# Designing a minibinder along the edge of a STAS domain

The target was a STAS domain-containing protein from Jatrophihabitans, and the starting design was an 81-residue minibinder. All structures and binding effects here were computed, not measured, and may be mistaken.

Target sequence: MAASAPHEHRPAEAVPFVGVEVATLSADHLRASLRVTGTVLPSSAPMLTSVLRTHLASGRRYLRVDLAAASVTDPEVIQTLVAARRSVSALGGMLVFDNAGPRVVDAIRRATLYVRADQLTSAS

Starting design: MSRELYSERLREGDFQADYIIYRKGDLAYLRIIMSRIDDPSMAGRREINVRYKYSGSVEALVESIKRSAERRFRAFIREQR

Computed backbone of the complex, before any changes:
Amino acid sequence: MAASAPHEHRPAEAVPFVGVEVATLSADHLRASLRVTGTVLPSSAPMLTSVLRTHLASGRRYLRVDLAAASVTDPEVIQTLVAARRSVSALGGMLVFDNAGPRVVDAIRRATLYVRADQLTSAS
Amino acid sequence: MSRELYSERLREGDFQADYIIYRKGDLAYLRIIMSRIDDPSMAGRREINVRYKYSGSVEALVESIKRSAERRFRAFIREQR
């Protein structure tokens, strides 16, 4: 039977409580595959978009982001992802989110339907 | 408004880490980018943003987060080998 450890007396130190990691798993001249781990908050979403922009600046146009280990539920963050997807499409590329939660999936679907409806109305 | 408290580049062998410690309100943040030096493929690159609760003096805060950045960099290097 293991005994409880005694209390430690330590100086005050920073305690981590929320983090996010963006890893580039593979990349070539045109494509990159990434993984996001952790909770993406409005304060950390700019880091994700900065990584995407760095890949675009390197000439990549086909970006795949795996969200299986990520928590993306904040509406502001989700709209940032939708906007990023639109920006990559405007460059002639594609940004795909793998294993996205339902809020992200719904937001992408709504954005796609809205653009199509608006384009049809303008063509009238 | 955010304020930079410290920044540094660490280098070991073929690897580097660039990090900044900054404060915004009652929170402190580490932003760290870890990669192989001069690798245009960017494969294996890690970018991390971590929030910390502020406690103690600013000097103690910075020292604690610097040690965390150094530990993360050493772990990153081990994963690359």
């Amino acid at each position: 039977m293991a005994a409880s450890a005694p209390h430690e007396h330590r100086p005050a130190e920073a305690v981590p409580f929320v983090g996010v990691e963006v890893a580039t798993l593979s990349a070539d001249h045109l494509r990159a595959s990434l993984r996001v781990t952790g909770t993406v908050l409005p304060s950390s979403a700019p880091m994700l978009t900065s990584v995407l922009r760095t890949h675009l600046a390197s000439g990549r146009r086909y970006l795949r982001v795996d969200l299986a280990a990520a928590s993306v539920t904040d509406p502001e963050v989700i709209q940032t992802l939708v906007a990023a997807r639109r920006s990559v499409s405007a460059l002639g590329g594609m940004l795909v989110f793998d294993n996205a939660g339902p809020r992200v999936v719904d937001a992408i679907r709504r954005a796609t339907l809205y653009v199509r409806a608006d384009q049809l109305t303008s063509a009238s | 408004m955010s304020r930079e408290l410290y920044s540094e580049r660490l280098r070991e062998g073929d690897f580097q880490a660039d990090y900044i410690i900054y404060r915004k309100g009652d929170l402190a943040y580490l932003r760290i980018i870890m990669s192989r030096i001069d690798d245009p493929s960017m494969a294996g690159r890690r970018e991390i943003n971590v929030r910390y609760k502020y406690s103690g003096s600013v000097e103690a805060l910075v020292e604690s987060i610097k040690r965390s950045a150094e530990r993360r960099f050493r772990a990153f290097i081990r994963e690359q080998r």

The binder laid its fourth strand alongside a target strand. Binder G44, R45, E47, N49 and R51 formed a ladder of backbone hydrogen bonds with target T24, V22, V20, V18 and F17. Binder R46 added a salt bridge to target E21, while E47 and N49 faced V51 and M47 on a target helix.

At one end of this strand, the binder's P40–M42 loop met target T54, H55 and R60. At the other, binder Y52 and the helix lay against the target loop around A14. Each candidate was compared with the reference, meaning the best design up to that point. Substitutions always refer to the binder.

## Candidate 1: E47L/R51Q

Binder E47 rested against target V51, and R51 against target F17 and V18. Predicted affinity was essentially unchanged, so the starting design remained the reference.

Both positions kept their backbone hydrogen bonds. L47 added contact with target M47, but Q51 lost side-chain contact with F17, and binder R31 left M47. These small gains and losses may have cancelled.

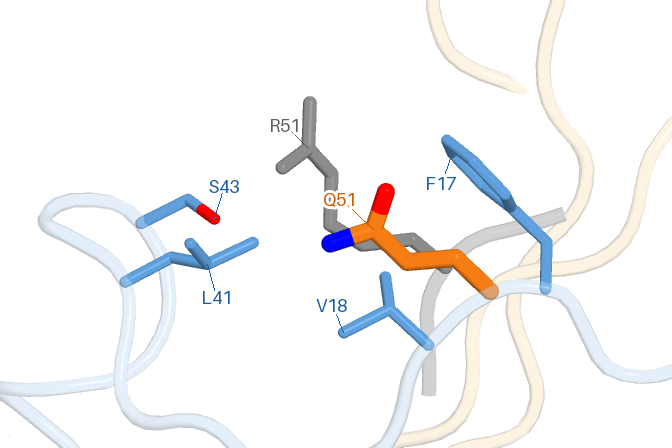
R51Q near target F17, V18, L41 and S43, with the old side chain gray, the new one orange and target residues blue. The close-ups each come from a single predicted structure, whose polar contacts are dashed; the text goes by what most predictions agree on, which may be fewer bonds.

## Candidate 2: A43T/E47H

Binder A43, in the loop, only grazed target T24, and E47 lay against target V51. The candidate ranked better and became the reference.

T43 brushed the target from T24 to A27, and H47 reached both M47 and V51. Binder R31 lost target M47, and S41 lost its hydrogen bond to target R60. Histidine plausibly suits a nonpolar patch better than charged glutamate does. However, leucine had reached the same residues without a net gain, and T43 may have contributed as well.

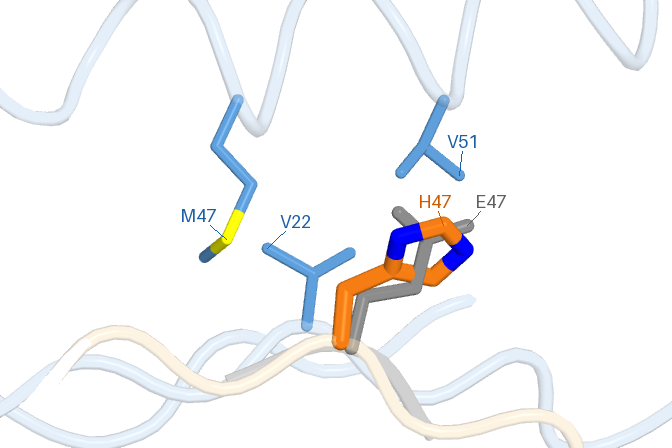
E47H beside target V22, M47 and V51.

## Candidate 3: H47W/S64F

Binder H47 sat against target M47 and V51, while S64, on the helix, skimmed target A12–A14. By the model, this pair was far less likely to bind, and it was dropped.

W47 added side-chain contact with target V22, and F64 settled against A14. These contacts do not explain the loss. Either ring may have been too bulky for its space, a reminder that touching more residues need not mean fitting better.

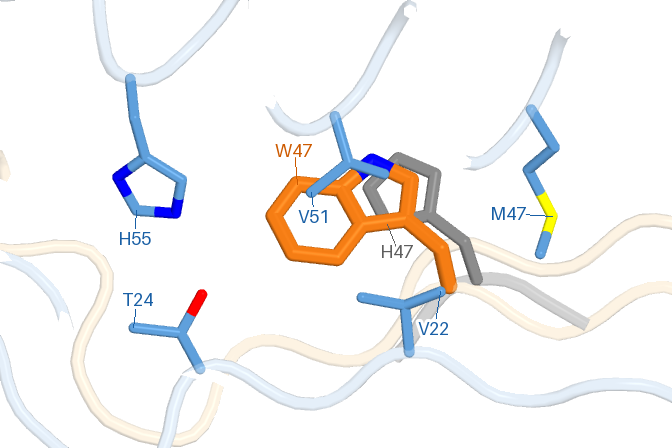
H47W among target V22, T24, M47, V51 and H55.

## Candidate 4: V50Y/Y52M

Binder V50 touched target P16, and Y52 covered target A14, V15 and P16. Predicted affinity fell, so the reference was kept.

Y50 lay against target F17 and G19, and M52 against V15 and F17. Neither held P16 any longer. Proline rings sit well against aliphatic and aromatic side chains, so uncovering this one was a likely cost, though the two substitutions cannot be separated.

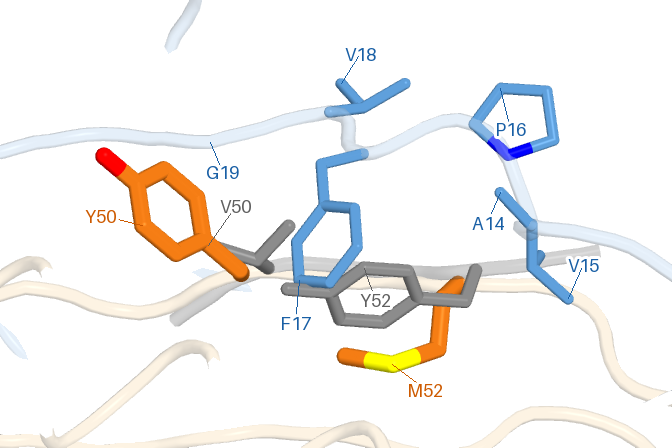
V50Y/Y52M along target A14 through G19.

## Candidate 5: I65M

Binder I65, on the helix, touched target A14. The candidate ranked about level with the reference and was not adopted.

M65 made no steady contact with the target. Since this was the only substitution, the contact between I65 and A14 probably contributed little.

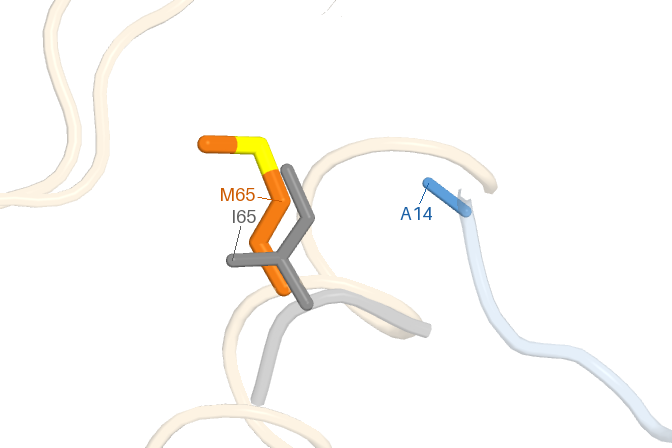
I65M near target A14.

## Candidate 6: K53E/I65G

Binder K53 lay against target F17, and I65 against target A14. Together the substitutions were expected to reduce affinity, and neither was kept.

E53 touched target V15 instead of F17, G65 made no steady contact, and binder Y52 lost A14. Lysine's long, positively charged side chain generally suits an aromatic ring better than glutamate does. Glycine may also have loosened the helix, which methionine would not be expected to do.

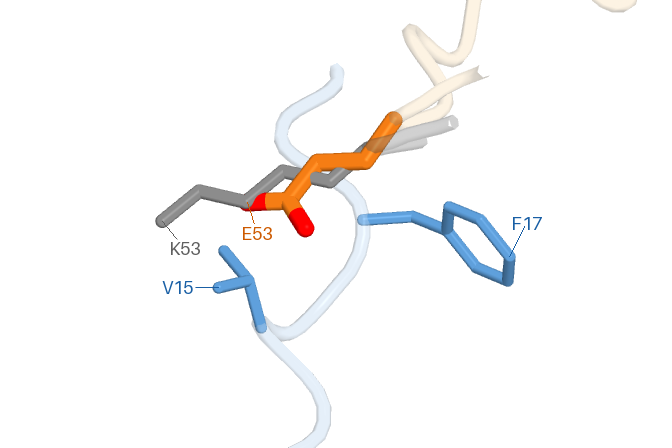
K53E near target V15 and F17.

## Candidate 7: R51E/S64L

Binder R51 contacted target F17 and V18, and S64 lightly touched target A12–A14. Predicted affinity held steady, and the reference stayed.

E51 kept its backbone hydrogen bonds but lost side-chain contact with F17, while L64 met target A12. Binder R31 regained target M47, and S55 formed a backbone hydrogen bond with target E13. With both glutamine and glutamate tolerated, position 51 seemed to matter mainly through its backbone.

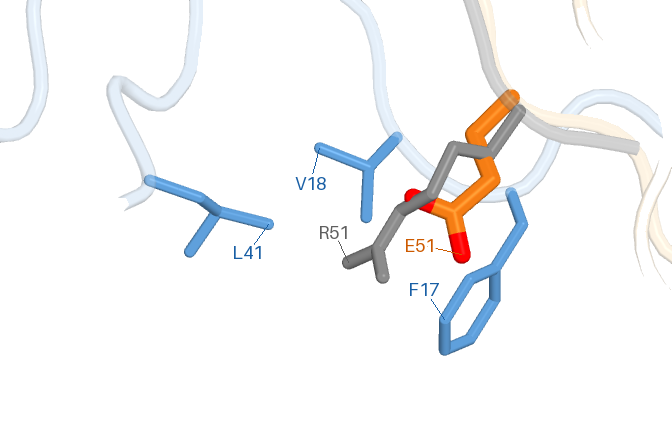
R51E beside target F17, V18 and L41.

## Candidate 8: N49F/I65L

Binder N49 paired with the backbone of target V20 and touched M47, while I65 touched target A14. The model found the candidate about as likely to bind as the reference, which was retained.

F49 spread across target V20, S43, S44 and M47, and L65 only grazed A14. Binder V50 gained target G19, but K53 lost F17. The ring apparently fitted, although any benefit may have been offset elsewhere.

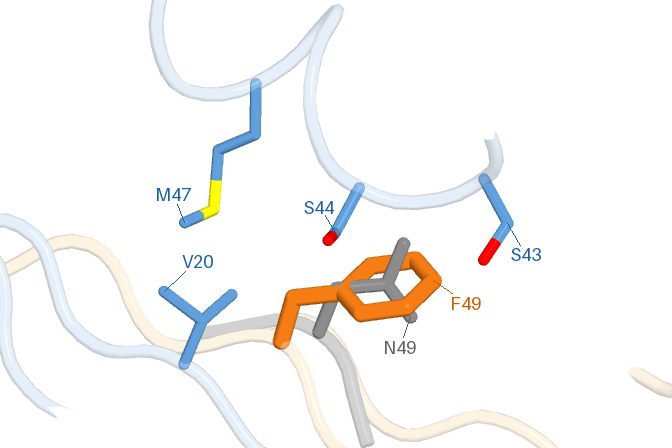
N49F among target V20, S43, S44 and M47.

## Candidate 9: M42P/N49L

Binder M42 lay against target T54 and H55, and N49 against target M47. Predicted affinity rose, making this the new reference.

P42 touched target T24, A27, H55 and R60, and L49 touched S44 and M47 while keeping the backbone pairing with V20. Binder T43 gained target S26 and S64 gained E13, although P40 lost its hydrogen bond to R60. Proline may have stiffened the loop in a useful shape, and leucine is a natural partner for methionine. Neither was tested alone, so the credit belongs to the pair.

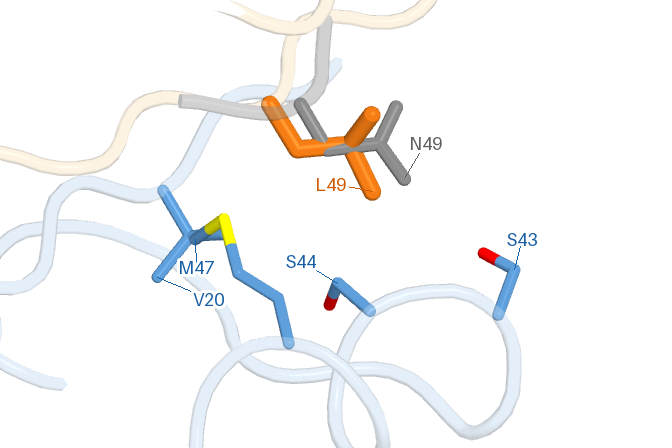
N49L among target V20, S43, S44 and M47.

## Candidate 10: V50L

Binder V50 rested on target P16. Lengthening it to leucine was expected to enhance affinity, and the substitution was carried forward.

L50 kept P16 and also reached target G19. On the helix, binder S64 now hydrogen-bonded to target A14 backbone to backbone, and R67 met target R10 and hydrogen-bonded to the backbone of P11. Leucine probably filled the space left by glycine's missing side chain. Tyrosine had also reached G19, but without keeping P16.

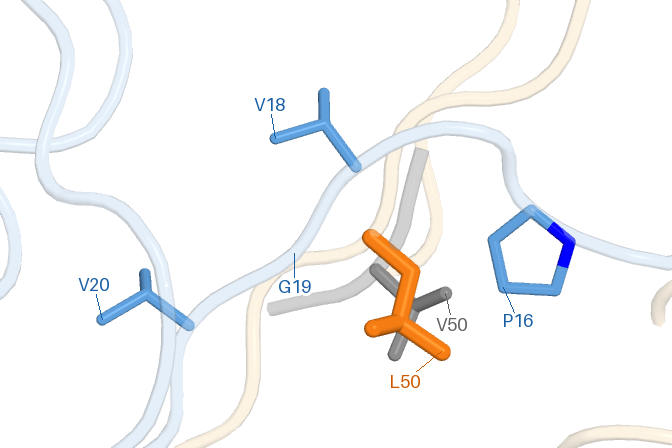
V50L beside target P16, V18, G19 and V20.

## Candidate 11: L50I/R71F

Binder L50 spanned target P16 and G19, and R71 formed a salt bridge with target E13. The candidate ranked worse and was set aside.

I50 touched only P16, and F71 had no steady target contact. Binder L61 gained target A14, but L27 lost F17, R67 lost R10, and S64 lost its backbone bond to A14. Isoleucine branches close to the backbone, like valine, and may lack leucine's reach. Losing the salt bridge could equally explain the decline.

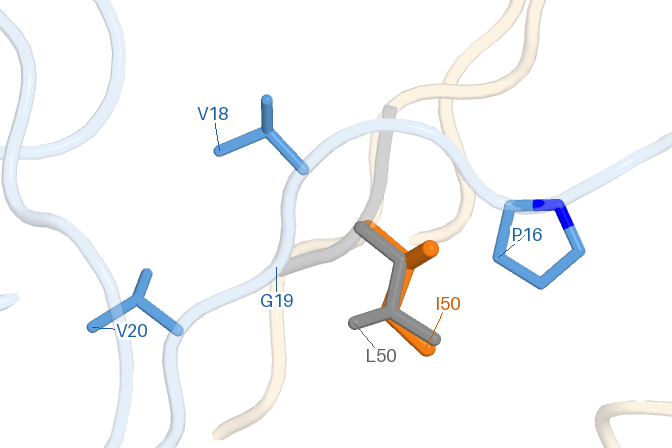
L50I beside target P16, V18, G19 and V20.

## Candidate 12: I48M

Binder I48 lay against target E21. Predicted affinity hardly moved, and isoleucine was retained.

M48 made the same contact. Either nonpolar side chain could presumably cover the carbon portion of the glutamate.

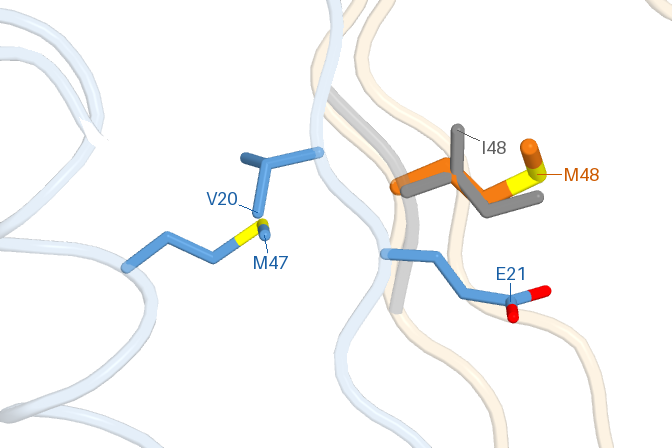
I48M near target V20, E21 and M47.

## Candidate 13: R45Y

Binder R45 contacted the target through a backbone hydrogen bond with T24. With tyrosine there, predicted affinity fell sharply, and the reference stood.

Y45 kept that bond, and binder E70 even gained a salt bridge to target R10, so the contacts leave the result unexplained. Arginine may have supported the binder's own structure or charge balance. Whatever the cause, this single substitution showed that a side chain can matter without touching the target.

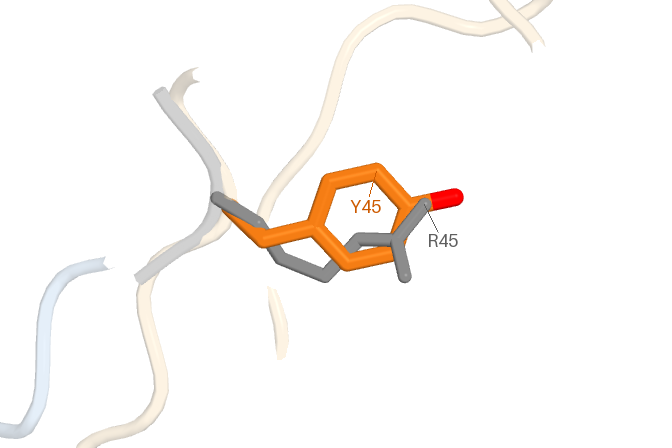
R45Y, with no target residue close enough to be drawn.

## Candidate 14: L27I/E63L

Binder L27, on the third strand, touched target F17, and E63, on the helix, touched target P11. The pair was expected neither to help nor to hurt, and was not kept.

Both new residues preserved those contacts, while binder R67 lost target R10. The contact with P11 apparently did not depend on glutamate's charge.

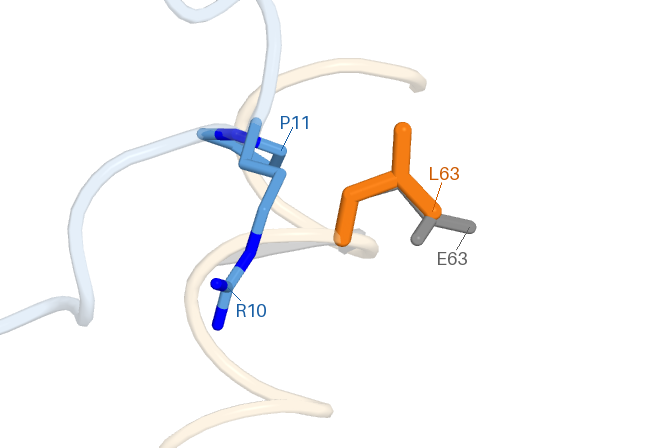
E63L near target R10 and P11.

## Candidate 15: Y29R/R46Y

Binder Y29 had no steady target contact, whereas R46 lay across target E21 and A23 and formed a salt bridge with E21. The candidate ranked far worse and was discarded.

R29 grazed target S43. Y46 still touched E21 and A23 but could not form the salt bridge. The binder's helix gained hydrogen bonds to target E13 and A14, while its loop gained T54 and lost S26, A27 and R60. The missing charge pair was a likely cause, though replacing Y29 may also have disturbed the binder's fold.

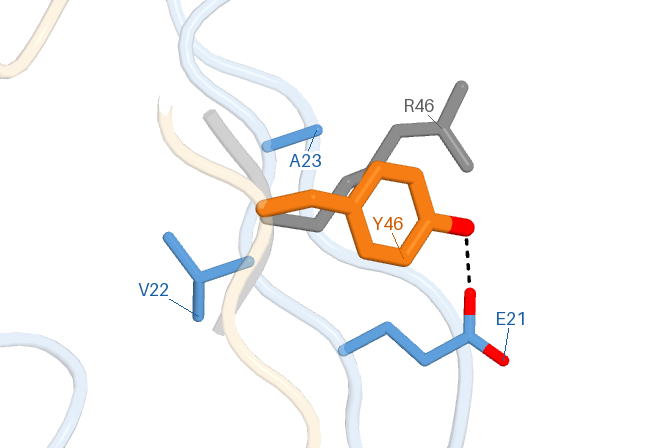
R46Y beside target E21, V22 and A23.

## Candidate 16: G44S/A60E

Binder G44 made a backbone hydrogen bond with target T24, and A60 just brushed target P11. The substitutions were expected to hurt, and the reference was unchanged.

S44 made no steady contact, and E60 remained marginal to P11. Binder T43 gained contact with T24 but lost its hydrogen bond to A27, and P42 lost A27 and R60. Glycine allows backbone angles that serine disfavors, so the turn into the strand may have been distorted. A contribution from E60 cannot be excluded.

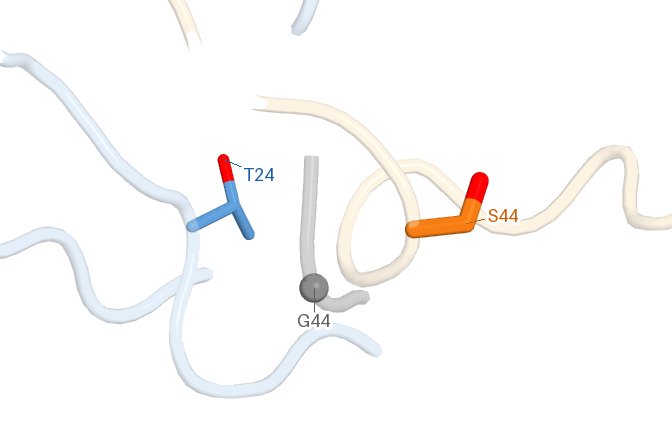
G44S near target T24.

## The final design

Candidate 10 was the best overall, carrying M42P/A43T/E47H/N49L/V50L. It ranked far better than the starting design, and its interface was predicted with confidence.

Final design: MSRELYSERLREGDFQADYIIYRKGDLAYLRIIMSRIDDPSPTGRRHILLRYKYSGSVEALVESIKRSAERRFRAFIREQR

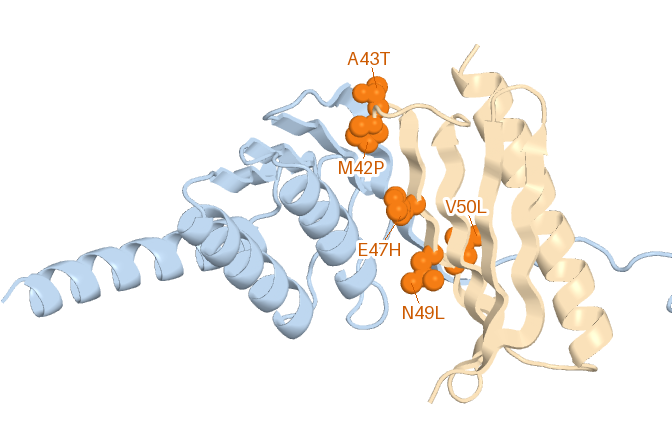
The final complex, with the target pale blue, the binder pale orange and side chains that differ from the start shown as orange spheres.

## What this target wants from a binder

The predictions favored a binder strand paired with target F17–T24 through the backbones of positions 44, 45, 47, 49 and 51. Along it, they favored medium-sized side chains: histidine at 47 and leucine at 49 against target M47 and its neighbors, and leucine at 50 spanning target P16 and G19. Only L50 was shown to help on its own. Binder Y52 and K53 completed this surface by covering target A14–F17.

At one end, the favored loop combined P42, T43 and G44 against target T24, S26, A27, H55 and R60. The best design also kept arginines at binder 46 and 71, opposite target E21 and E13. Positions 27, 48, 51, 63 and 65 tolerated at least some change.

The clearest thing to avoid was tyrosine in place of binder R45. With less certainty, because they came in pairs, the predictions also argued against giving up either salt bridge, uncovering target P16, combining bulky rings at 47 and 64, replacing G44, or putting glycine in the helix at 65.